# Designing a minibinder against a barstar domain protein

The target was a barstar (barnase inhibitor) domain-containing protein from Bacillota.

Target sequence: MSEEIKNIIQYITNKDLVSIKMKLKSNDKIHIVELDGTYIKSWEDYICEIQNRFKFPTSCLDSVDRYLDWMRDLEWLDKEEFVLIINHFNDFCNDNPKIKEEIISDYENVILPFWQDEVKNVVVDGKAKHFLVYLVG

Starting binder sequence: MRFFSDPEIRRYIEILYDEPELFAEFDVLEDFLREALREAVRRGASKIEIRRLYLRAYFLAKEYGHSEEDLDRIRALYKAV

The predicted pose of the binder on its target:
């Protein structure tokens, strides 16, 4: 019997992050992506980082649908859990709050629910996986 | 890993992303996916390409509000590959 998975976005402090990272670094079956919000100002900045850090097979700069589909696939990573950390979240896309809101909304409403539940129906023999998002302020 | 090098397979994938309105009718989507998957297998497409065709078609069907039975049919096409 697998444990019930809850994939949520958590707003945390730098102190909390230290503790979390200590736990995460001990498990090589977790794929960790850590972004620095001070260097991400636009959709293009975000997508360039995401496609590189999640190792997307193709570019998705020109398509939100391609991005969302890749984020709901990730098979090439061969990992059991996924973690996204956005450092300096107050600075993340700060001059473009609509893009910031859309990125977060897509995690909350599309990506995280897929990995929590929907994947079991979409993927043959699919299993729910943790996808954790930490927004560090 | 192959990065969508076959132009015919790439064309199938691009149509699913770039012309989604063609697939508002489920029968059109189902026929398209069946042909795309058959052609992908025949041409030796990678697992990533085949999975991309399937996942995009599945998410399109869901976005259009097609029934659970329709979604099961999409999944069955993928399973047969």
């Amino acid at each position: 019997m697998s444990e019930e998975i809850k994939n949520i976005i958590q707003y945390i402090t730098n102190k909390d992050l230290v503790s979390i990272k200590m736990k995460l670094k001990s498990n090589d079956k977790i794929h960790i992506v850590e972004l620095d919000g001070t260097y991400i100002k636009s959709w293009e900045d975000y997508i360039c980082e995401i496609q590189n850090r999640f190792k997307f097979p193709t570019s998705c700069l020109d398509s939100v649908d391609r991005y969302l589909d890749w984020m709901r696939d990730l098979e090439w990573l061969d990992k059991e859990e996924f973690v996204l950390i956005i450092n300096h979240f107050n600075d993340f896309c700060n001059d473009n709050p609509k893009i910031k809101e859309e990125i977060i909304s897509d995690y909350e409403n599309v990506i995280l629910p897929f990995w929590q539940d929907e994947v079991k129906n979409v993927v043959v023999d699919g299993k729910a996986k943790h996808f954790l998002v930490y927004l560090v302020g | 890993m192959r990065f969508f090098s076959d132009p015919e397979i790439r064309r199938y994938i691009e149509i699913l992303y770039d012309e989604p309105e063609l697939f508002a009718e489920f029968d059109v989507l189902e026929d398209f996916l069946r042909e795309a998957l058959r052609e992908a297998v025949r041409r030796g497409a990678s697992k990533i390409e085949i999975r991309r065709l399937y996942l995009r078609a599945y998410f399109l069907a869901k976005e259009y509000g097609h029934s659970e039975e329709d979604l099961d049919r999409i999944r069955a096409l993928y399973k047969a590959v």

All structures and binding outcomes here were computed predictions, not measurements.

## 1. p.Arg56Tyr

Arg56, in binder helix 4, formed a salt bridge with target Asp65. Tyrosine was predicted to impair binding severely relative to the starting design. No reliable pose emerged, but the aspartate probably needed a positive partner, which a neutral ring could not supply.

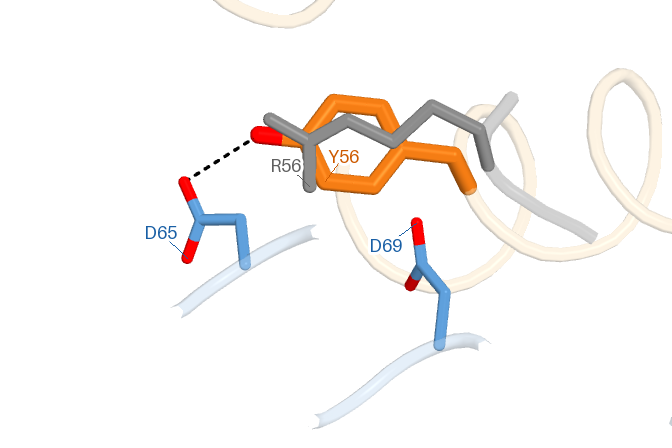
Close-up of p.Arg56Tyr with Asp65 and Asp69, showing the old side chain in gray, the new in orange and target residues in blue. Each close-up shows one of several predicted models, with close polar atoms joined by dashes; some don't hold up in repeat predictions, and the text doesn't count them.

## 2. p.Glu14Gln + p.Phe59Gln

Binder Glu14, in helix 1, grazed target Arg66, while Phe59, in helix 4, packed against target Arg72 and Phe114. The pair brought a predicted loss. Gln14 still grazed Arg66, and Gln59 hydrogen-bonded to Arg72 but left Phe114. Lost aromatic packing was a plausible cause, although neither replacement was tested alone.

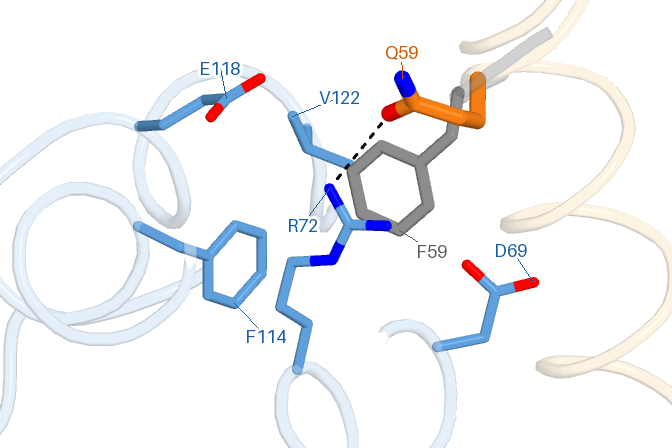
p.Phe59Gln with target Asp69, Arg72, Phe114, Glu118 and Val122.

## 3. p.Arg51Gln

From helix 4, binder Arg51 lay against target Asp73 and Glu75, forming a salt bridge with the former. Glutamine was predicted to impair binding. The complex could not be modelled with confidence; glutamine may simply have fitted this acidic patch less well.

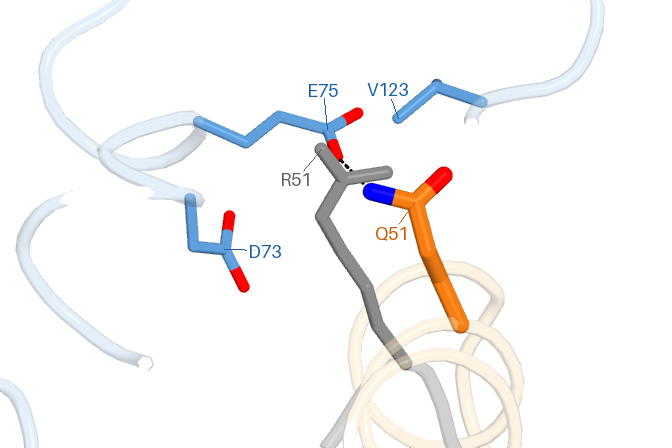
p.Arg51Gln with target Asp73, Glu75 and Val123.

## 4. p.Ile48Val

Binder Ile48, also in helix 4, rested on target Pro57 and Trp70. Shortening it to valine gave a predicted loss. Val48 reached only Trp70, suggesting that the missing carbon had helped cover this hydrophobic surface.

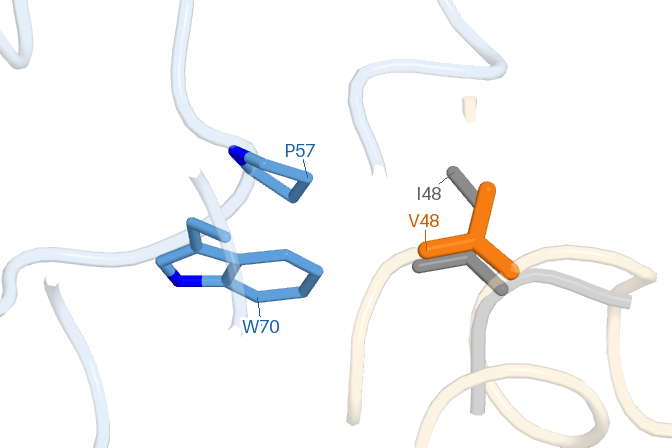
p.Ile48Val with target Pro57 and Trp70.

## 5. p.Tyr17Arg

Tyr17, in binder helix 1, packed against target Asp65, Arg66 and Asp69 and hydrogen-bonded to Asp69. A large predicted loss followed its replacement by arginine, and the pose became uncertain. Despite the nearby aspartates, a flexible cation beside Arg66 was apparently a poor substitute for a ring.

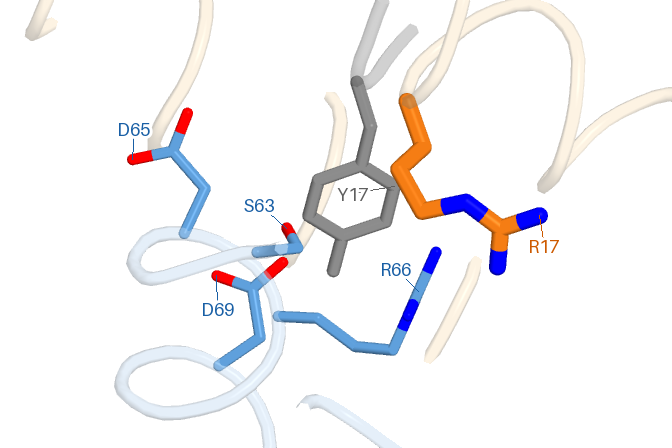
p.Tyr17Arg with target Ser63, Asp65, Arg66 and Asp69.

## 6. p.Tyr58Glu

Binder Tyr58, in helix 4, leaned on target Val122. Glutamate was predicted to impair binding greatly and yielded no trustworthy pose. A carboxylate pressed against valine would shed water without gaining a partner, which may explain the result.

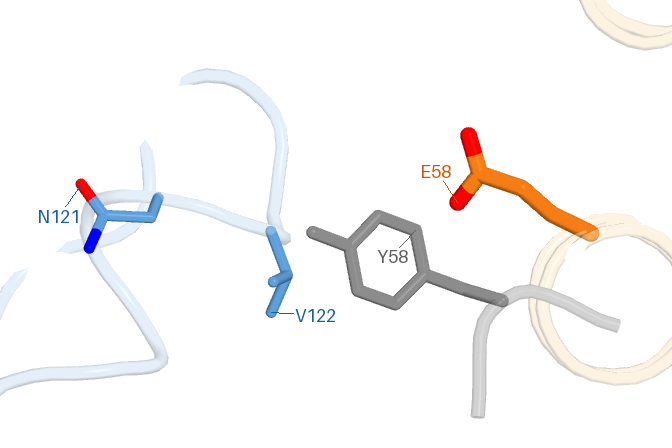
p.Tyr58Glu with target Asn121 and Val122.

## 7. p.Glu14Met

Binder Glu14 made only marginal contact with target Arg66. With methionine, the predicted loss was large, and the binder could not be placed reliably. So slight a contact did not explain so large an effect. The starting design remained the incumbent, the best design so far.

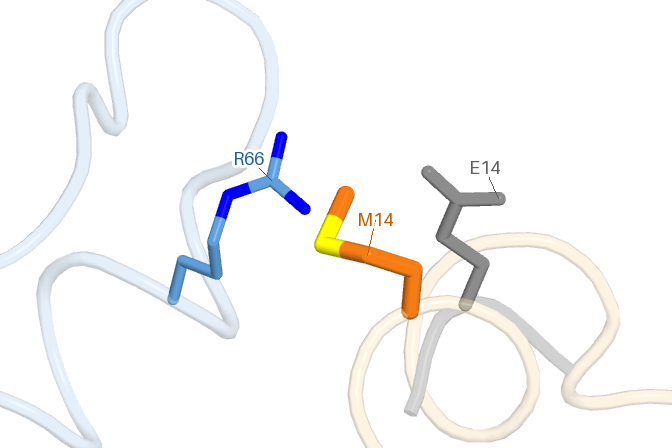
p.Glu14Met with target Arg66.

## 8. p.Arg52His

In helix 4, binder Arg52 packed against target Asp69 and Trp70 and formed a salt bridge with Asp69. Histidine was predicted to improve binding, and this variant became the incumbent.

His52 kept both packing partners and hydrogen-bonded to target Asp73. Binder Arg56 took over the bridge to Asp69 and Arg51 reached target Val123, although Phe4 and Ile48 lost some packing. The compact ring may have let its neighbors settle more favorably.

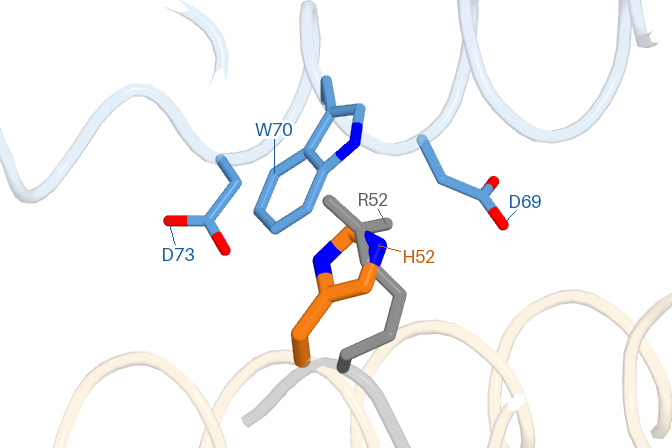
p.Arg52His with target Asp69, Trp70 and Asp73.

## 9. p.His52Tyr

The binder's new His52 touched target Asp69, Trp70 and Asp73. Exchanging it for tyrosine produced a predicted loss. Tyr52 retained only Trp70, and binder Arg56 lost its bridge to Asp69. The larger ring probably fitted less well between the aspartates.

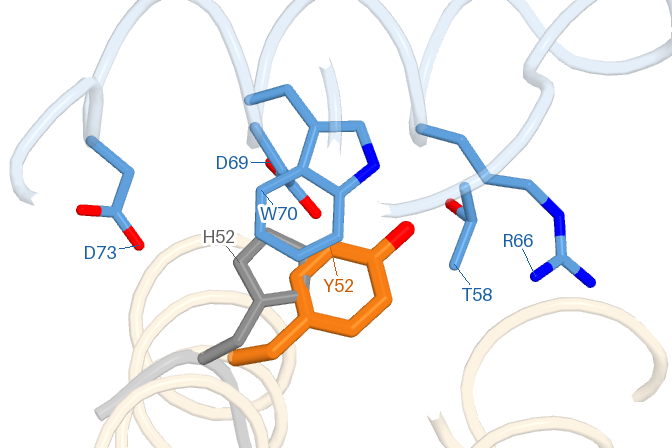
p.His52Tyr with target Thr58, Arg66, Asp69, Trp70 and Asp73.

## 10. p.Tyr17Trp

Binder Tyr17 still lay across target Asp65, Arg66 and Asp69. Tryptophan was predicted to impair binding markedly. It preserved the hydrogen bond to Asp69 but packed against Arg66 and Trp70, away from Asp65. Ring size and placement therefore seemed more important than that bond.

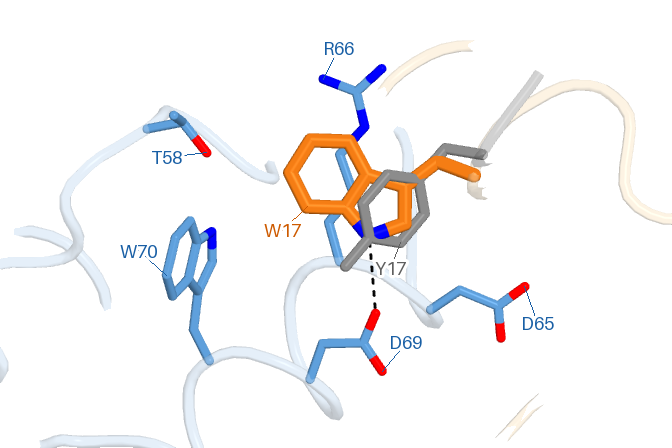
p.Tyr17Trp with target Thr58, Asp65, Arg66, Asp69 and Trp70.

## 11. p.Phe3Tyr + p.Tyr17His

Phe3, in the binder's N-terminal loop, touched target Pro57, while Tyr17 covered target Asp65, Arg66 and Asp69. Together, the replacements left predicted binding about the same, and neither was kept. Tyr3 stayed on Pro57; His17 packed against Asp65 and Arg66 without bonding to Asp69. A single ring seemed sufficient at position 17, though the two effects could have offset each other.

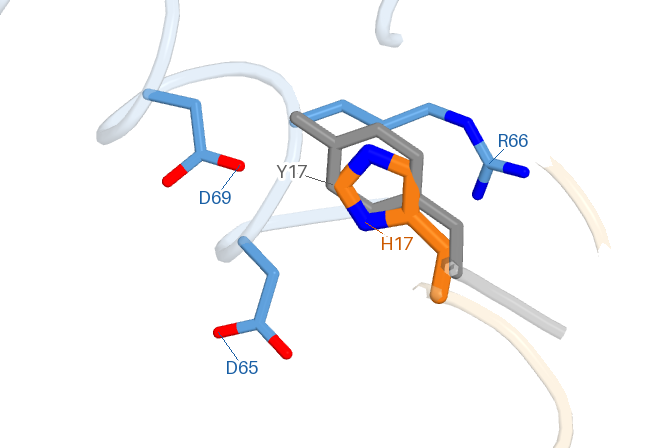
p.Tyr17His with target Asp65, Arg66 and Asp69.

## 12. p.Glu68His + p.Lys79Arg

Both positions lay in binder helix 5, where Glu68 had no lasting target contact and Lys79 packed against target Val124. The combination delivered a predicted gain and became the incumbent, retaining His52.

His68 made no lasting contact either, and Arg79 stayed on Val124. Binder Ile48 regained target Trp70, while His52 let go of Asp69 and Asp73. These contacts did not clearly explain the gain, and neither replacement could be credited alone.

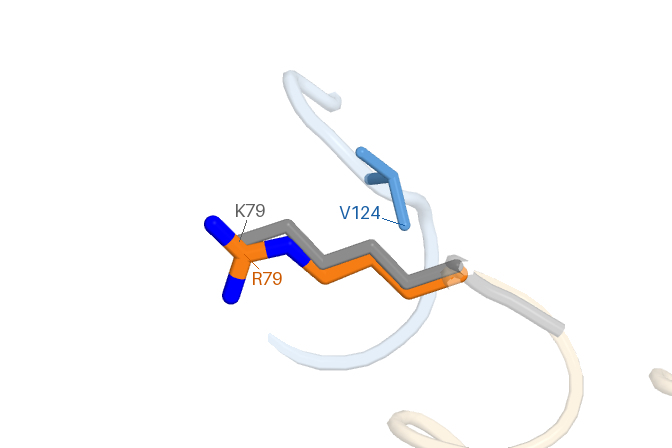
p.Lys79Arg with target Val124.

## 13. p.Tyr54Leu

Tyr54, in binder helix 4, packed against target Val122 and hydrogen-bonded to its backbone. Leucine was predicted to impair binding. It made no persistent target contact, presumably because it lacked both tyrosine's reach and its hydroxyl.

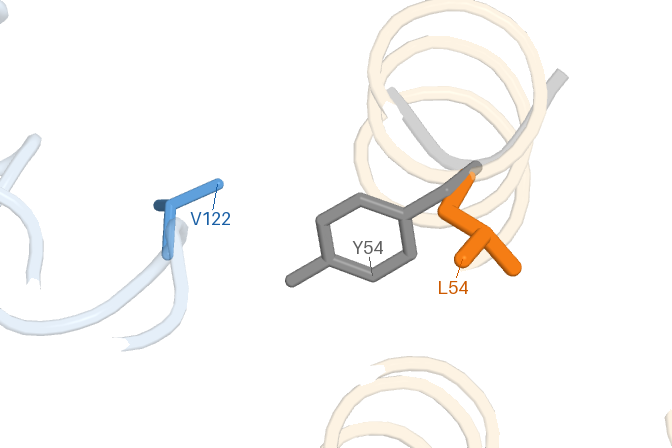
p.Tyr54Leu with target Val122.

## 14. p.Arg51His

In the incumbent, binder Arg51 touched target Asp73, Glu75 and Val123, with salt bridges to both acids. Histidine made little predicted difference and was not adopted. His51 packed against Glu75 and Val123 without either bridge, while binder His52 recovered Asp69 and Asp73. Given the earlier loss with glutamine, a flat side chain able to pack here may have mattered more than a full charge.

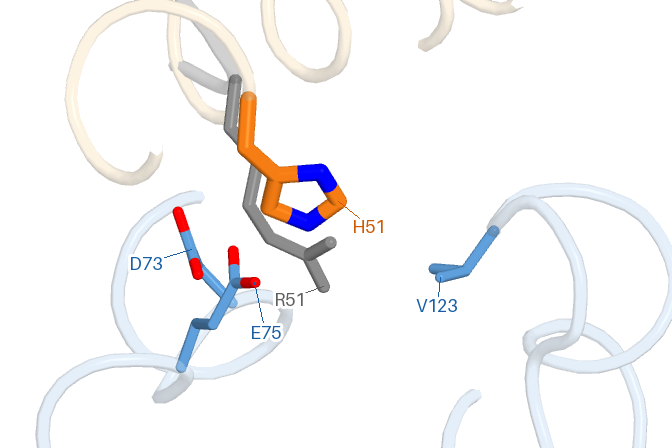
p.Arg51His with target Asp73, Glu75 and Val123.

## 15. p.Phe59Val

Binder Phe59 spanned target Arg72 and Phe114. For valine, the predicted loss was large. Val59 kept Arg72 but fell short of Phe114, as glutamine had. This single replacement strengthened the inference that the ring's reach to Phe114 mattered.

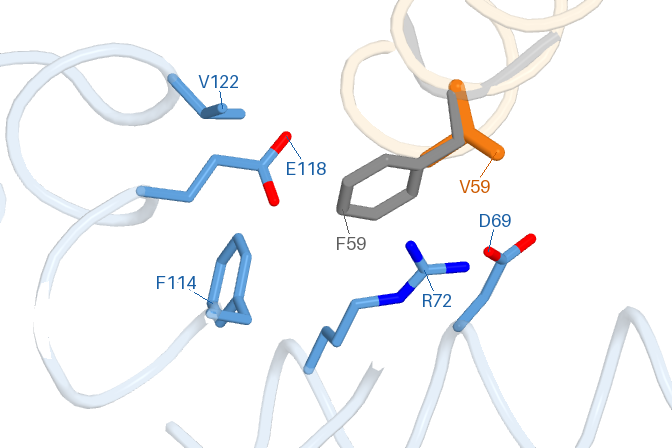
p.Phe59Val with target Asp69, Arg72, Phe114, Glu118 and Val122.

## 16. p.Tyr58Met

Binder Tyr58 packed against target Val122. Predicted binding was essentially unchanged with methionine, so the incumbent stood. Met58 maintained the contact. Set beside the glutamate result, this suggested that the site needed nonpolar bulk, aromatic or otherwise.

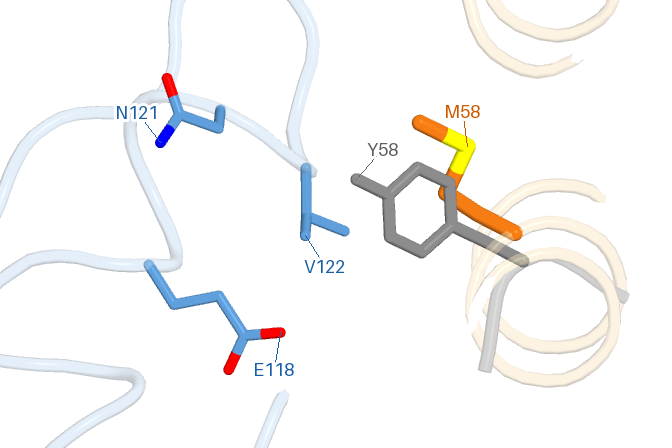
p.Tyr58Met with target Glu118, Asn121 and Val122.

## 17. p.Phe3Pro

The binder's loop residue Phe3 rested on target Pro57. Proline was predicted to improve binding and joined His52, His68 and Arg79 in a new incumbent. Pro3 had no stable target contact, but binder Phe4 now packed against Pro57, while Ile48 lost target Trp70. Proline restricts the backbone and may have positioned the loop to use Phe4 better.

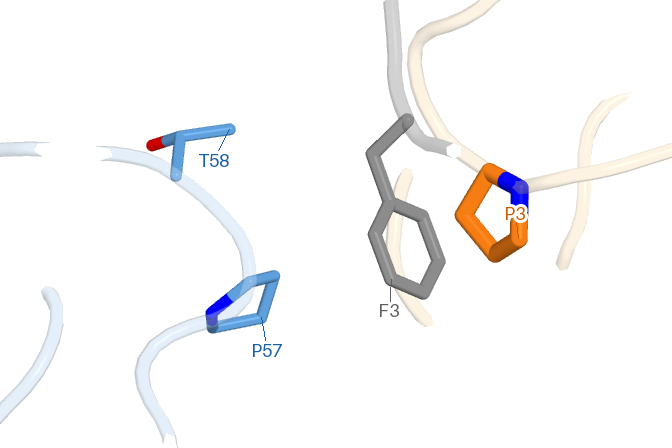
p.Phe3Pro with target Pro57 and Thr58.

## 18. p.Tyr54Ile

Binder Tyr54 still held target Val122 through packing and a backbone hydrogen bond. Isoleucine caused a large predicted loss. Like leucine, it lost touch with the target, suggesting that hydrophobicity alone was insufficient. Its β-branched shape, less favorable in helices, may have added to the cost.

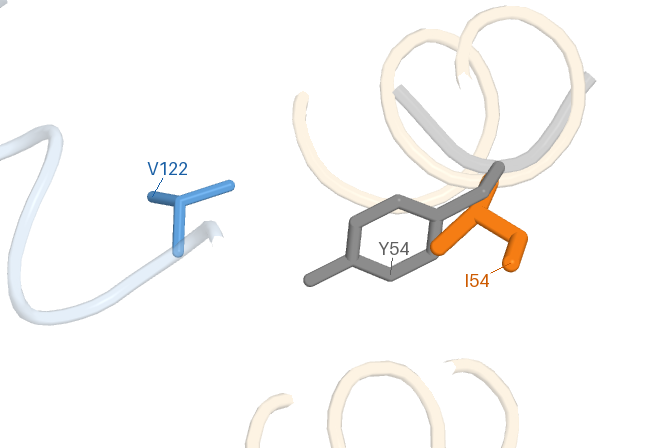
p.Tyr54Ile with target Val122.

## 19. p.Glu63Lys + p.Asp70Glu

Binder Glu63, in helix 4, sat near the like charge of target Asp65; binder Asp70, in helix 5, had no regular target contact. The pair was predicted to leave binding much as it was and was not carried forward. Lys63 formed a salt bridge with Asp65, and Glu70 stayed clear of the target. The new bridge may have added little because binder Arg56 already paired with that aspartate.

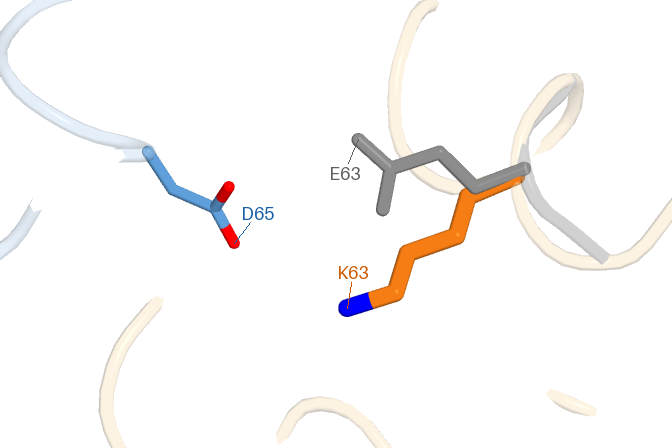
p.Glu63Lys with target Asp65.

## What the predictions favored

The best design was variant 17, carrying p.Phe3Pro + p.Arg52His + p.Glu68His + p.Lys79Arg. It had a confidently modelled interface and a large predicted gain over the start.

Final binder sequence: MRPFSDPEIRRYIEILYDEPELFAEFDVLEDFLREALREAVRRGASKIEIRHLYLRAYFLAKEYGHSHEDLDRIRALYRAV

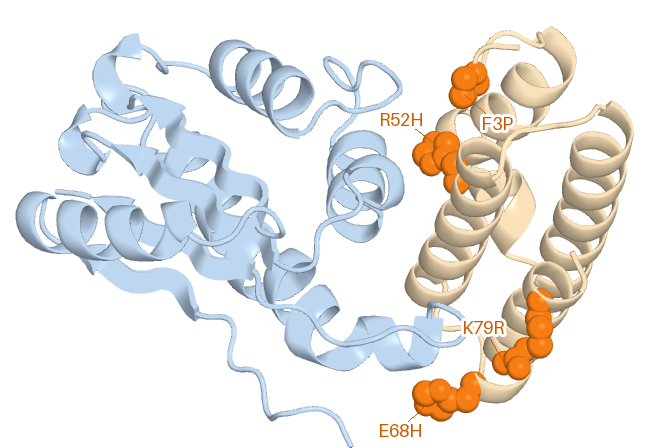
The final complex, with the target in pale blue, the binder in pale orange and side chains that differ from the start as orange spheres.

Binder helix 4 carried most of the interface. Facing the target's acidic helix, the predictions favored arginine at 56 for Asp65 and Asp69, arginine or histidine at 51 near Glu75, and a compact histidine at 52 against Trp70. They also favored phenylalanine at 59 to reach Phe114, isoleucine over valine at 48 near Pro57, and two partners for Val122: tyrosine at 54 for its backbone, and tyrosine or methionine at 58 for packing.

Outside that helix, binder position 17 suited a single ring over target Asp65 and Arg66, with tyrosine best supported. Proline was preferred at 3, leaving Phe4 to cover target Pro57, Thr58 and Trp70. His68 and Arg79 were supported only as a pair.

The predictions disfavored arginine or tryptophan at binder position 17, glutamine at 51, tyrosine at 52 or 56, branched aliphatic residues at 54 or 59, glutamate at 58 and, for unclear reasons, methionine at 14. Overall, they favored side chains of fitting shape and reach over simply adding salt bridges.